Biochemist: One arginine stands out on this target, the plasmid stabilization system protein from Gammaproteobacteria: it sits on a helical face that is otherwise largely greasy. The binder is a nanobody. The structures and the binding effects discussed here all come from computer models, and nothing has been measured. The two starting sequences are these.

Target (possibly one domain of the protein): MRFEYSFAFRDQLHDRFYYLARHIGQIATQELLDSFIAGFEGRVNGHPESTPLCIEAADLGFTTYHDYVDPKLQLRAIYRFSESEGIVYPLLFLSTKQSIRQALIQYCLRQ
Starting nanobody: QVQLQESGGGLVQPGGSLRLSCAASGTISSILFTGWYRQAPGKERELVASIFFDDILVYAESVEGRFTISRDNVKNTLYLQMNSLKPEDTAMYYCRDRRTNSWGQGTQVTVSS

Computed backbone of the complex, before any changes:
């Protein structure tokens, strides 16, 4: 199964990387964020609809977005799946403390 | 299962250059095929350089400014350009695929007069 990460996801991950790297160093930051991505891809590979639907996205009219959460790392990925293409599209990378609604609004304004 | 084949090691004088290649069988994940590690005799294996999430480059402090990691996704190949080599860089160099947690057999780099 292919994963195609949005520019917003990449920018958010990039920002998180440099924030964490100032506190725990680049190597530990890479290990932490790589663990999140590996867990995310492992969960959705072959089972892209196994995670809850994103309620905040449904409220904005996007009824097929899913919400993956890693509770240990307190990080999340908001994604959609295209069955016809066999592609997972990770759209947003957030901490569990960030507003999903505000992040979705910002994502839509940048499109 | 992915198989990894390192090449490009050898004997080189201090100040010299080498370019290591790691060819992978199968598709490298764009985010999980991580980078280059090295192990000197009697030491633990350490990260040398990696590419995180396509465009974040991570280097050990001992090699920063001298080594450059790159990846060719079409050829499914990871590279390490090593310049200004020092005797301290002498080690077995390995590439790693994080998706399968696989290591290559390694390629020896020896820097001496």
């Amino acid at each position: 199964m292919r994963f195609e990460y949005s520019f917003a996801f990449r920018d958010q991950l990039h920002d998180r990387f440099y924030y964490l790297a100032r506190h725990i160093g680049q190597i530990a930051t890479q290990e932490l964020l790589d663990s999140f991505i590996a867990g995310f891809e492992g969960r959705v590979n072959g089972h892209p609809e196994s995670t809850p639907l994103c309620i905040e996205a449904a409220d904005l009219g996007f009824t097929t977005y899913h919400d993956y959460v890693d509770p240990k790392l307190q990080l999340r990925a908001i994604y959609r799946f295209s069955e016809s293409e066999g592609i997972v599209y990770p759209l947003l990378f957030l901490s569990t403390k960030q507003s999903i609604r505000q992040a979705l609004i910002q994502y839509c304004l940048r499109q | 299962q992915v198989q990894l084949q390192e090449s490009g090691g050898g004997l080189v004088q201090p100040g010299g250059s080498l370019r290591l290649s790691c060819a992978a069988s199968g598709t490298i994940s764009s985010i999980l095929f991580t980078g280059w590690y090295r192990q000197a005799p009697g030491k633990e294996r350490e990260l040398v350089a990696s590419i995180f999430f396509d465009d974040i480059l991570v280097y050990a402090e001992s090699v920063e400014g001298r080594f450059t990691i790159s990846r060719d996704n079409v050829k499914n190949t990871l590279y390490l350009q090593m310049n200004s080599l020092k005797p301290e860089d002498t080690a077995m160099y390995y590439c790693r695929d994080r998706r399968t947690n696989s290591w290559g057999q390694g390629t020896q780099v020896t820097v001496s007069s």

Numbering runs sequentially along each chain. What does the starting nanobody do around that arginine?

Structural biologist: The arginine is the target's R10. Near it lie the target's Y5, L13, F17 and I37, with Q30, D34 and E41 offering polar partners. The nanobody leans on CDR2: F52 and F53 pack into the greasy patch, D54 forms a salt bridge with R10, I56 and V58 both pack on F17, and S50 hydrogen-bonds to Q30. From CDR3, R98 pairs with D34 and R99 with E41. Framework L47 packs on I27. CDR1 makes no firm contact.

Biochemist: Take I31→V + F52→I + D54→A, one edit in CDR1 and two in CDR2. How does this variant compare with the start?

Structural biologist: Predicted affinity falls far, so the start remains the running best. F52 packs on L13, F17, Q30, L33 and D34, whereas I52 keeps only F17. A54 cannot hold the salt bridge to R10. V31 does gain Y5, and the binder's F33 gains L33. Lost packing and lost charge pairing probably both matter, but three edits made together cannot be told apart.

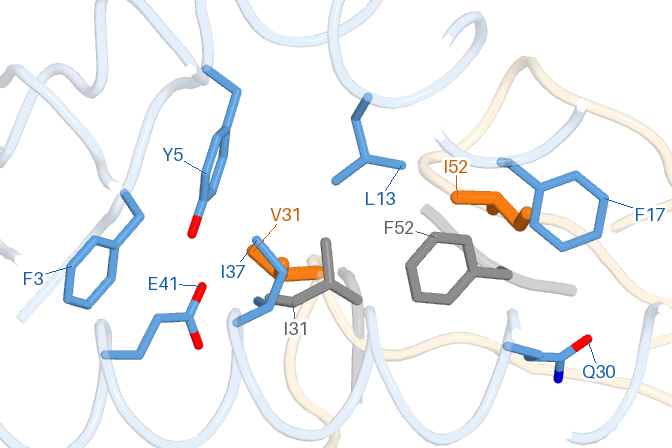
Close-up of I31→V and F52→I, with old side chains gray, new ones orange and target residues, including Y5, L13, F17 and Q30, in blue. Throughout, dashed lines are the polar contacts of just the one model drawn; the text goes by what most predictions agree on, which may be fewer bonds.

Biochemist: Now a single edit in CDR2, F53→Y. It adds one hydroxyl to a ring that packs on Y5, F9, R10, L13 and I37.

Structural biologist: This one also brings a large predicted drop in affinity, and the start stays in place. Y53 packs on R10 alone, losing Y5, F9, L13 and I37. A plausible reason is that the polar hydroxyl is unwelcome among those greasy side chains.

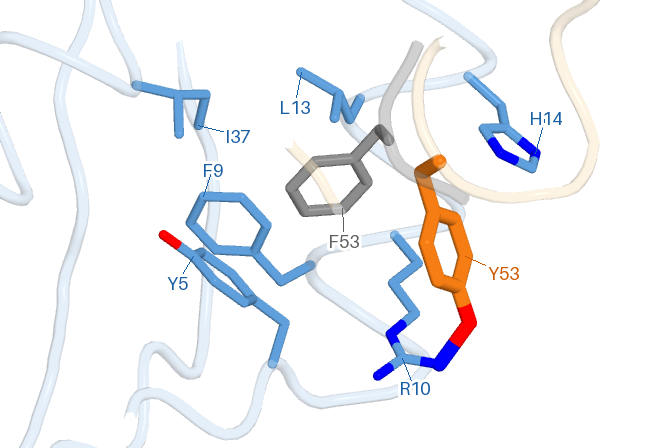
Close-up of F53→Y beside the target's Y5, F9, R10, L13, H14 and I37.

Biochemist: What about S30→N in CDR1, where the serine has no steady contact with the target?

Structural biologist: Predicted affinity rises, and this variant becomes the running best. The contacts don't say why, because N30 has no steady contact with the target either.

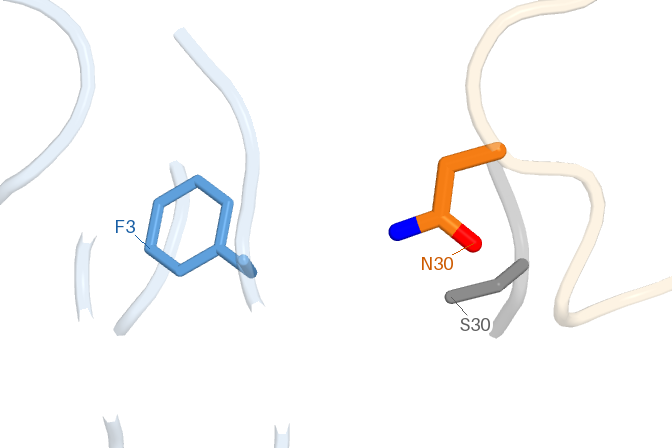
Close-up of S30→N, with the target's F3 drawn.

Biochemist: On that background, consider N30→K + L57→K + V58→N. Here V58 packs on F17, Q26 and Q30, while L57 only grazes Q26.

Structural biologist: The predicted affinity falls far, and the running best is kept. The model doesn't settle on a credible placement for any of the three new side chains, so there are no new contacts to interpret. Swapping greasy V58 for a polar residue beside F17 may contribute, but the variant doesn't isolate it.

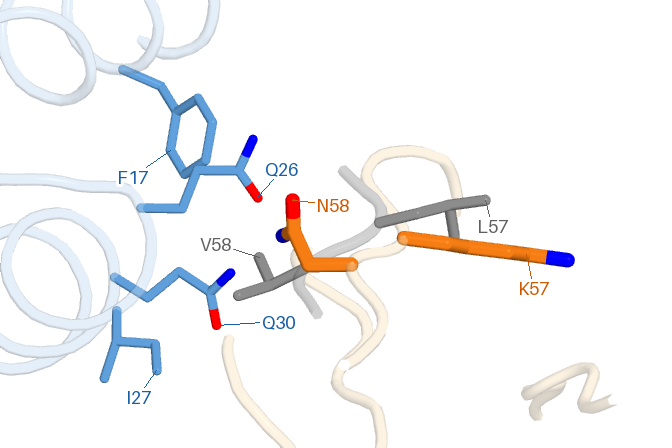
Close-up of L57→K and V58→N near the target's F17, Q26, I27 and Q30.

Biochemist: Next, L32→Y + F33→S in CDR1, joined by F53→L in CDR2. In the running best, L32 and F33 make only glancing contact, with E41 and D34.

Structural biologist: Predicted affinity rises, and the triple edit is carried forward. Y32 packs on I37, A38 and E41, and its side chain hydrogen-bonds to E41 and to the backbone of I37. S33 packs on Q30 and hydrogen-bonds to Q30 and D34, with its own backbone also bonding to D34. L53 packs on L13 and H14, a smaller set than F53 had. Nearby, N30 now hydrogen-bonds to R10 and I31 packs on L13 and I37, while F52 loses Q30 and D34, and V58 loses Q30. The new polar partners in CDR1 probably help, though the credit belongs to the three edits jointly.

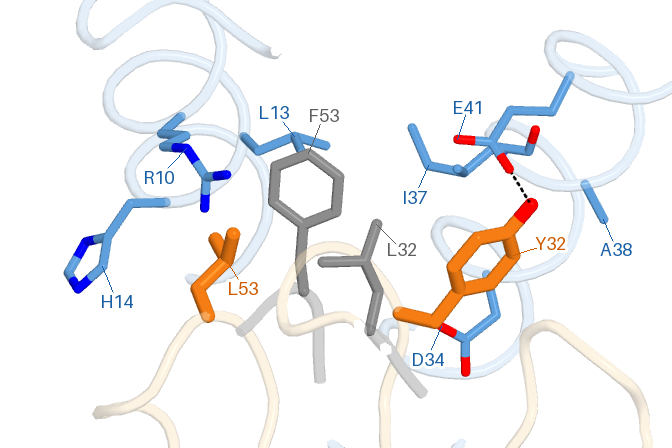
Close-up of L32→Y and F53→L around the target's R10, L13, H14, D34, I37, A38 and E41.

Biochemist: What does S33→Y + R98→F do, putting aromatic rings in CDR1 and CDR3?

Structural biologist: A large fall in predicted affinity, so the variant is dropped. Y33 packs on D34 but loses the serine's hydrogen bonds and its contact with Q30. F98 still packs on D34, as R98 did, but without the positive charge. Around them, N30 leaves R10 for E4 and Y5, I31 loses L13, and Y32 loses I37. The bulk at 33 may be pushing CDR1 out of place, although the effect of R98→F can't be separated.

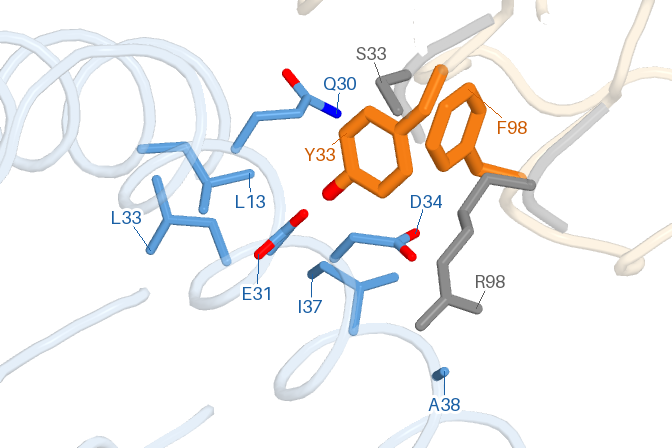
Close-up of S33→Y and R98→F with the target's L13, Q30, L33, D34, I37 and A38 among the residues drawn.

Biochemist: And Y32→L + S33→F + I56→L, which makes CDR1 greasier and reshapes a CDR2 side chain?

Structural biologist: Predicted affinity again drops far below the running best, which stands. L32 packs on D34 and I37 but has none of the tyrosine's hydrogen bonds. F33 keeps only its packing on Q30. L56 holds H14 and F17 but loses Y18. Elsewhere, N30 loses R10, F52 loses F17 and V58 loses I27. D34 and E41 are left without polar partners from CDR1, which is a likely cost, though the three edits remain entangled.

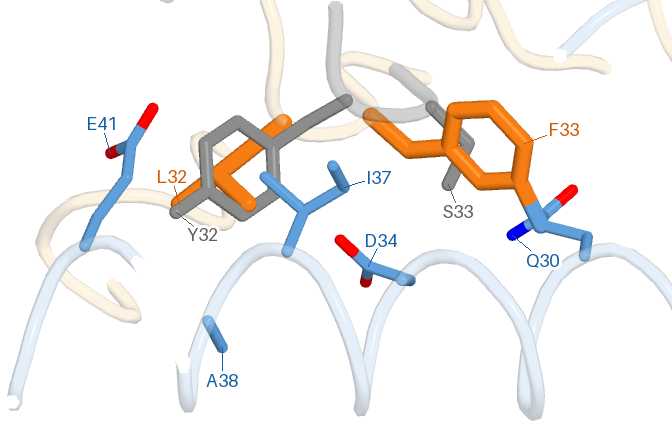
Close-up of Y32→L and S33→F near the target's Q30, D34, I37, A38 and E41.

Biochemist: D54→E keeps the charge and lengthens the side chain. In the running best, D54 no longer touches the target steadily.

Structural biologist: Predicted affinity is essentially unchanged, so the running best stays. E54 makes no steady contact either. The neighbors trade: N30's backbone bonds to R10 and Y32's side chain to the backbone of A38, while I31 loses I37 and F52 loses L13. Keeping the same charge at a spot without contacts fits a flat result.

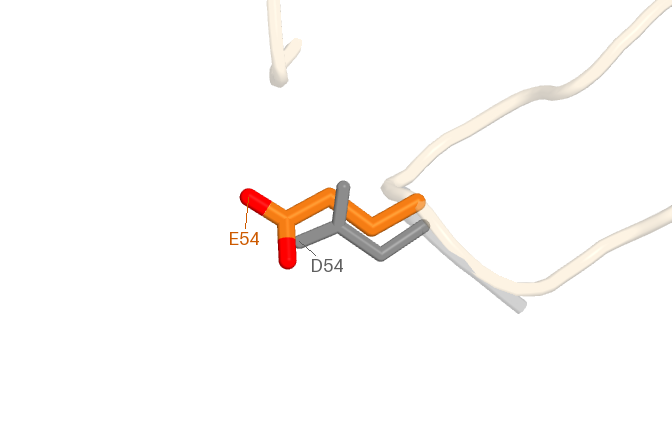
Close-up of D54→E, with no target residue close enough to be drawn.

Biochemist: N30→F replaces a small polar side chain, hydrogen-bonded to R10, with an aromatic ring.

Structural biologist: There is no real change in predicted affinity, and the edit isn't carried forward. F30 packs on R10 in place of the hydrogen bond. R98 gains a hydrogen bond to S35, and D55 loses one to H14. An aromatic ring can pack well against arginine, which may offset what asparagine gave.

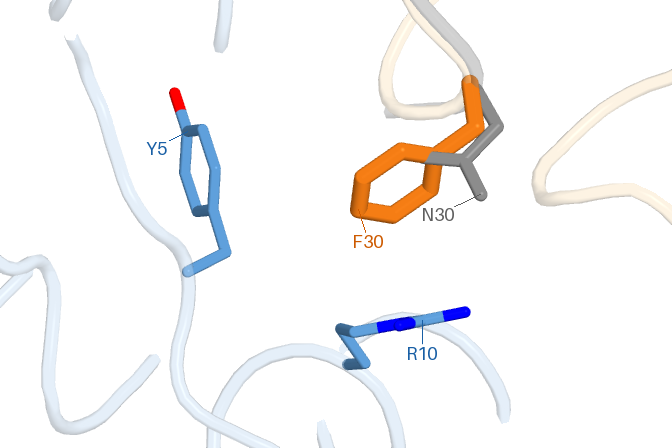
Close-up of N30→F beside the target's Y5 and R10.

Biochemist: Then I31→A in CDR1. The isoleucine packs on Y5, L13 and I37.

Structural biologist: Predicted affinity falls far, and I31 is retained. A31 reaches only Y5. Alanine is probably too small to fill the space between the loop and L13 and I37.

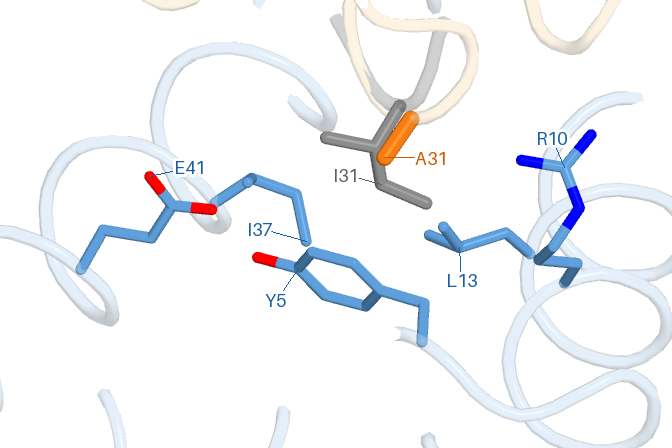
Close-up of I31→A with the target's Y5, R10, L13, I37 and E41.

Biochemist: I31→E puts a negative charge at the same position, within range of R10.

Structural biologist: Predicted affinity falls, though less steeply than with alanine, and the running best holds. E31 does form a salt bridge with R10 and still packs on Y5. It gives up L13 and I37, and N30 loses its hydrogen bond to R10. The new charge pair apparently doesn't repay the cost of a charged group in a greasy setting.

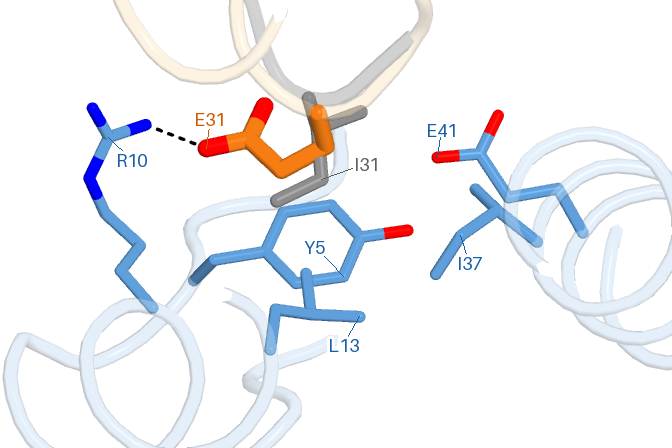
Close-up of I31→E around the target's Y5, R10, L13, I37 and E41.

Biochemist: How does I31→V + S33→G fare, trimming two neighboring CDR1 side chains?

Structural biologist: It is predicted to bind less well, so the running best is unchanged. V31 packs on Y5 and R10, without L13 or I37. G33 keeps its backbone hydrogen bond to D34 but has no side chain to engage Q30 or D34. Y32 gains D34 and L53 gains R10, while N30 loses R10 and D55 loses H14. The missing serine hydroxyl is a reasonable suspect, but this pair alone can't confirm it.

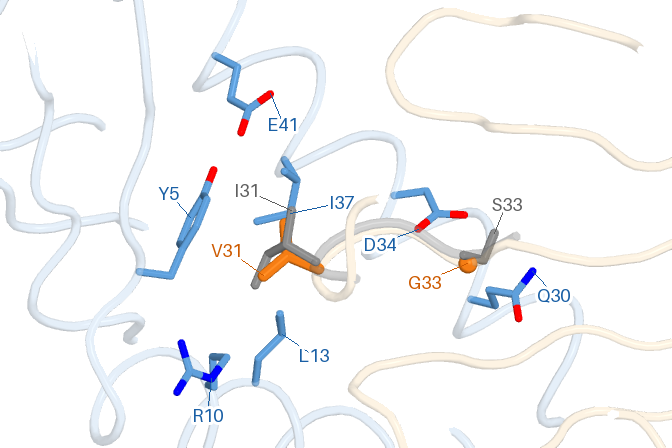
Close-up of I31→V and S33→G with the target's Y5, R10, L13, Q30, D34, I37 and E41.

Biochemist: Consider I28→L + R99→K, with one edit in CDR1 and one in CDR3. R99 has a salt bridge with E41, and I28 has no steady contact.

Structural biologist: Predicted affinity rises, making this the new running best. L28 still has no steady contact, and K99 only brushes E41, so the salt bridge is gone. N30's backbone now bonds to R10, and F52 regains Q30 and D34 but loses L13. Those shifts don't clearly explain the gain, and the two edits share it.

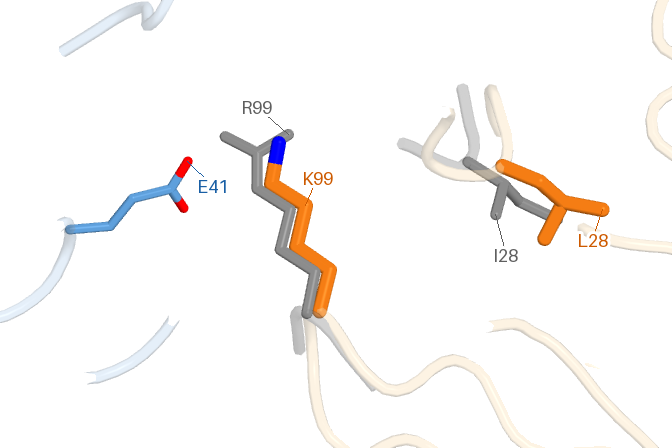
Close-up of I28→L and R99→K, with the target's E41 drawn.

Biochemist: From there, I56→E in CDR2. The isoleucine packs on H14, F17 and Y18.

Structural biologist: The predicted affinity falls, and I56 stays. E56 keeps all three packing contacts and adds hydrogen bonds to H14 and Y18, so the contact list alone would mislead. Placing a negative charge against F17 is the likely penalty.

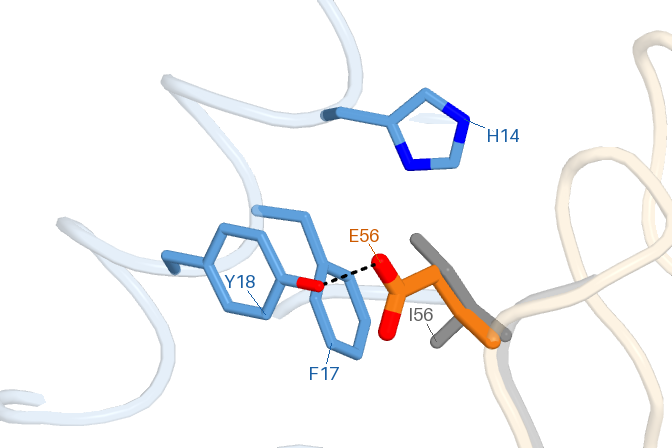
Close-up of I56→E beside the target's H14, F17 and Y18.

Biochemist: What happens with I31→V as a lone edit on this background?

Structural biologist: Predicted affinity stays about level, and the running best is kept. V31 holds Y5 and exchanges L13 for I37, while N30 packs on R10. Valine is greasy and branched like isoleucine, so it probably fills the space nearly as well.

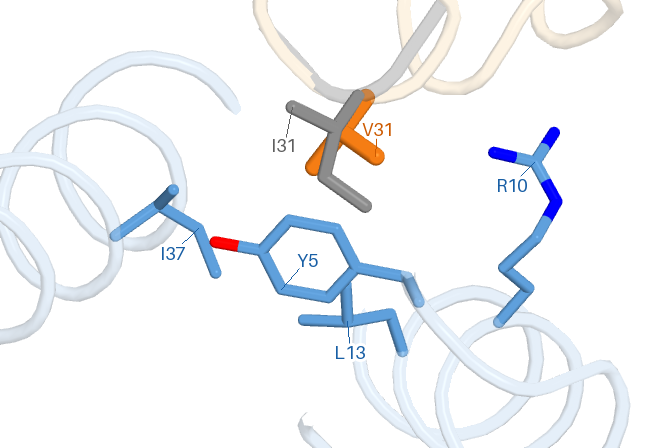
Close-up of I31→V near the target's Y5, R10, L13 and I37.

Biochemist: S50→F swaps a small CDR2 residue, hydrogen-bonded to Q30, for a large aromatic one.

Structural biologist: Predicted affinity falls far, so the serine remains. F50 packs on F17 and Q30 but loses the hydrogen bond. S33 gains one to Q30, and R98 gains a salt bridge with D34. Against that, F52 loses Q30 and D34, and N30's backbone loses R10. The ring is probably too bulky here and crowds F52.

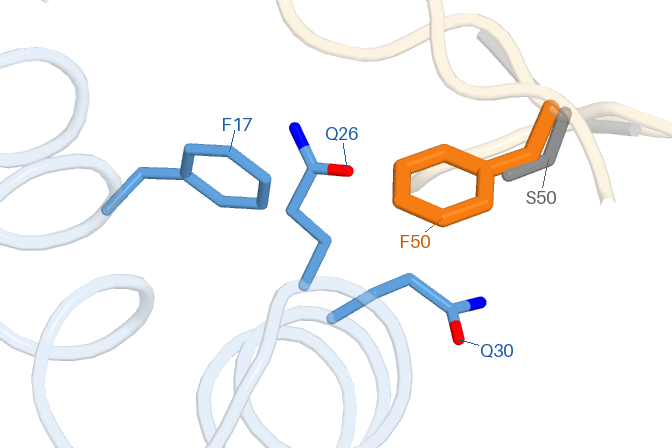
Close-up of S50→F with the target's F17, Q26 and Q30.

Biochemist: L53→F restores the starting residue at 53 within the improved background.

Structural biologist: Predicted affinity falls, and L53 is kept. On paper F53 looks richer: it packs on Y5, F9, R10, L13 and I37, its backbone bonds to H14, D54 regains its salt bridge with R10, and V58 gains Q30. The losses are N30's backbone bond to R10, I31's packing on L13 and F52's on F17. The larger ring may be competing with its neighbors for the same greasy surface.

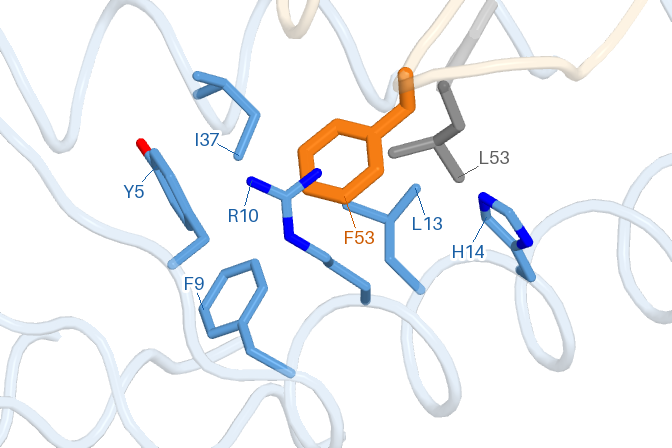
Close-up of L53→F among the target's Y5, F9, R10, L13, H14 and I37.

Biochemist: And L53→M, which is also greasy but unbranched?

Structural biologist: Predicted affinity barely moves, so the running best stands. M53 keeps L13 and H14 and adds R10, and F52 gains L13. Methionine is close to leucine in size and greasiness, which fits the level result.

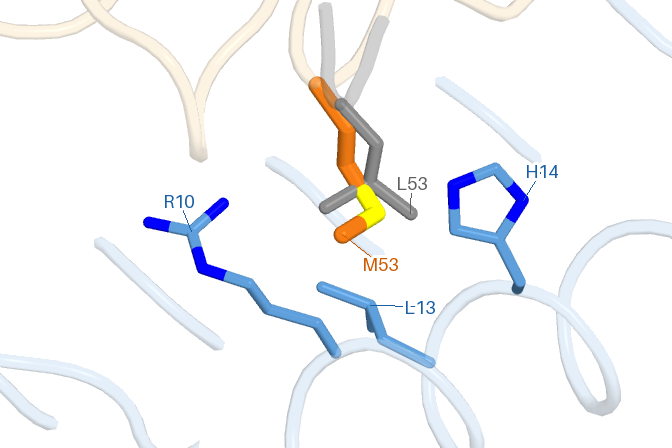
Close-up of L53→M beside the target's R10, L13 and H14.

Biochemist: Which design comes out on top overall?

Structural biologist: The I28→L + R99→K variant, which also carries S30→N and L32→Y + F33→S + F53→L. Its predicted affinity is far above the start's.

Best nanobody: QVQLQESGGGLVQPGGSLRLSCAASGTLSNIYSTGWYRQAPGKERELVASIFLDDILVYAESVEGRFTISRDNVKNTLYLQMNSLKPEDTAMYYCRDRKTNSWGQGTQVTVSS

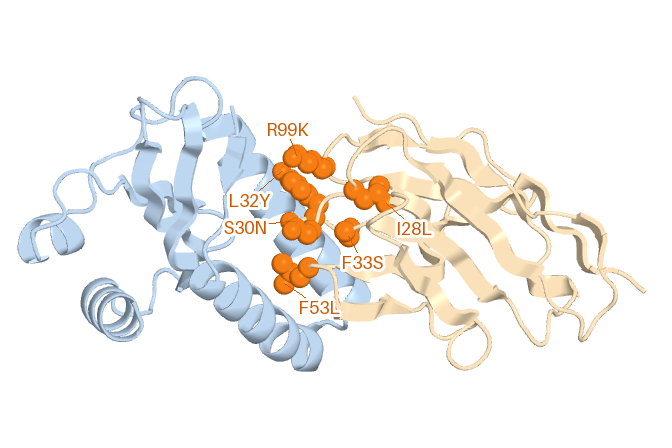
The whole final complex, with the target pale blue, the nanobody pale orange and the side chains that differ from the start shown as orange spheres.

Biochemist: So what does this target want from a binder?

Structural biologist: The predictions favor a greasy core with polar contacts around it. At 31, facing Y5, L13 and I37, they favor isoleucine or valine; alanine is too small and glutamate costs affinity despite reaching R10. At 53, leucine and methionine do equally well, phenylalanine is worse in the improved background, and tyrosine was poor in the original one. Position 56, against F17, should stay greasy rather than acidic, and position 50 should stay small, with serine bonding to Q30.

Other lessons are less certain because the edits came in groups. Y32 and S33, which engage E41, Q30 and D34, look worth keeping, as do F52 and V58 over F17. A positive charge at 98, near D34, also seems sensible, while at 99 lysine is at least tolerated. Position 30 accepts asparagine or phenylalanine beside R10, and 54 accepts either acid.

What to avoid is bulk at 50, probably bulk at 33 too, and charge within the greasy patch. Nor should contacts simply be tallied: L53→F and I56→E both gain some and are still predicted to bind less well.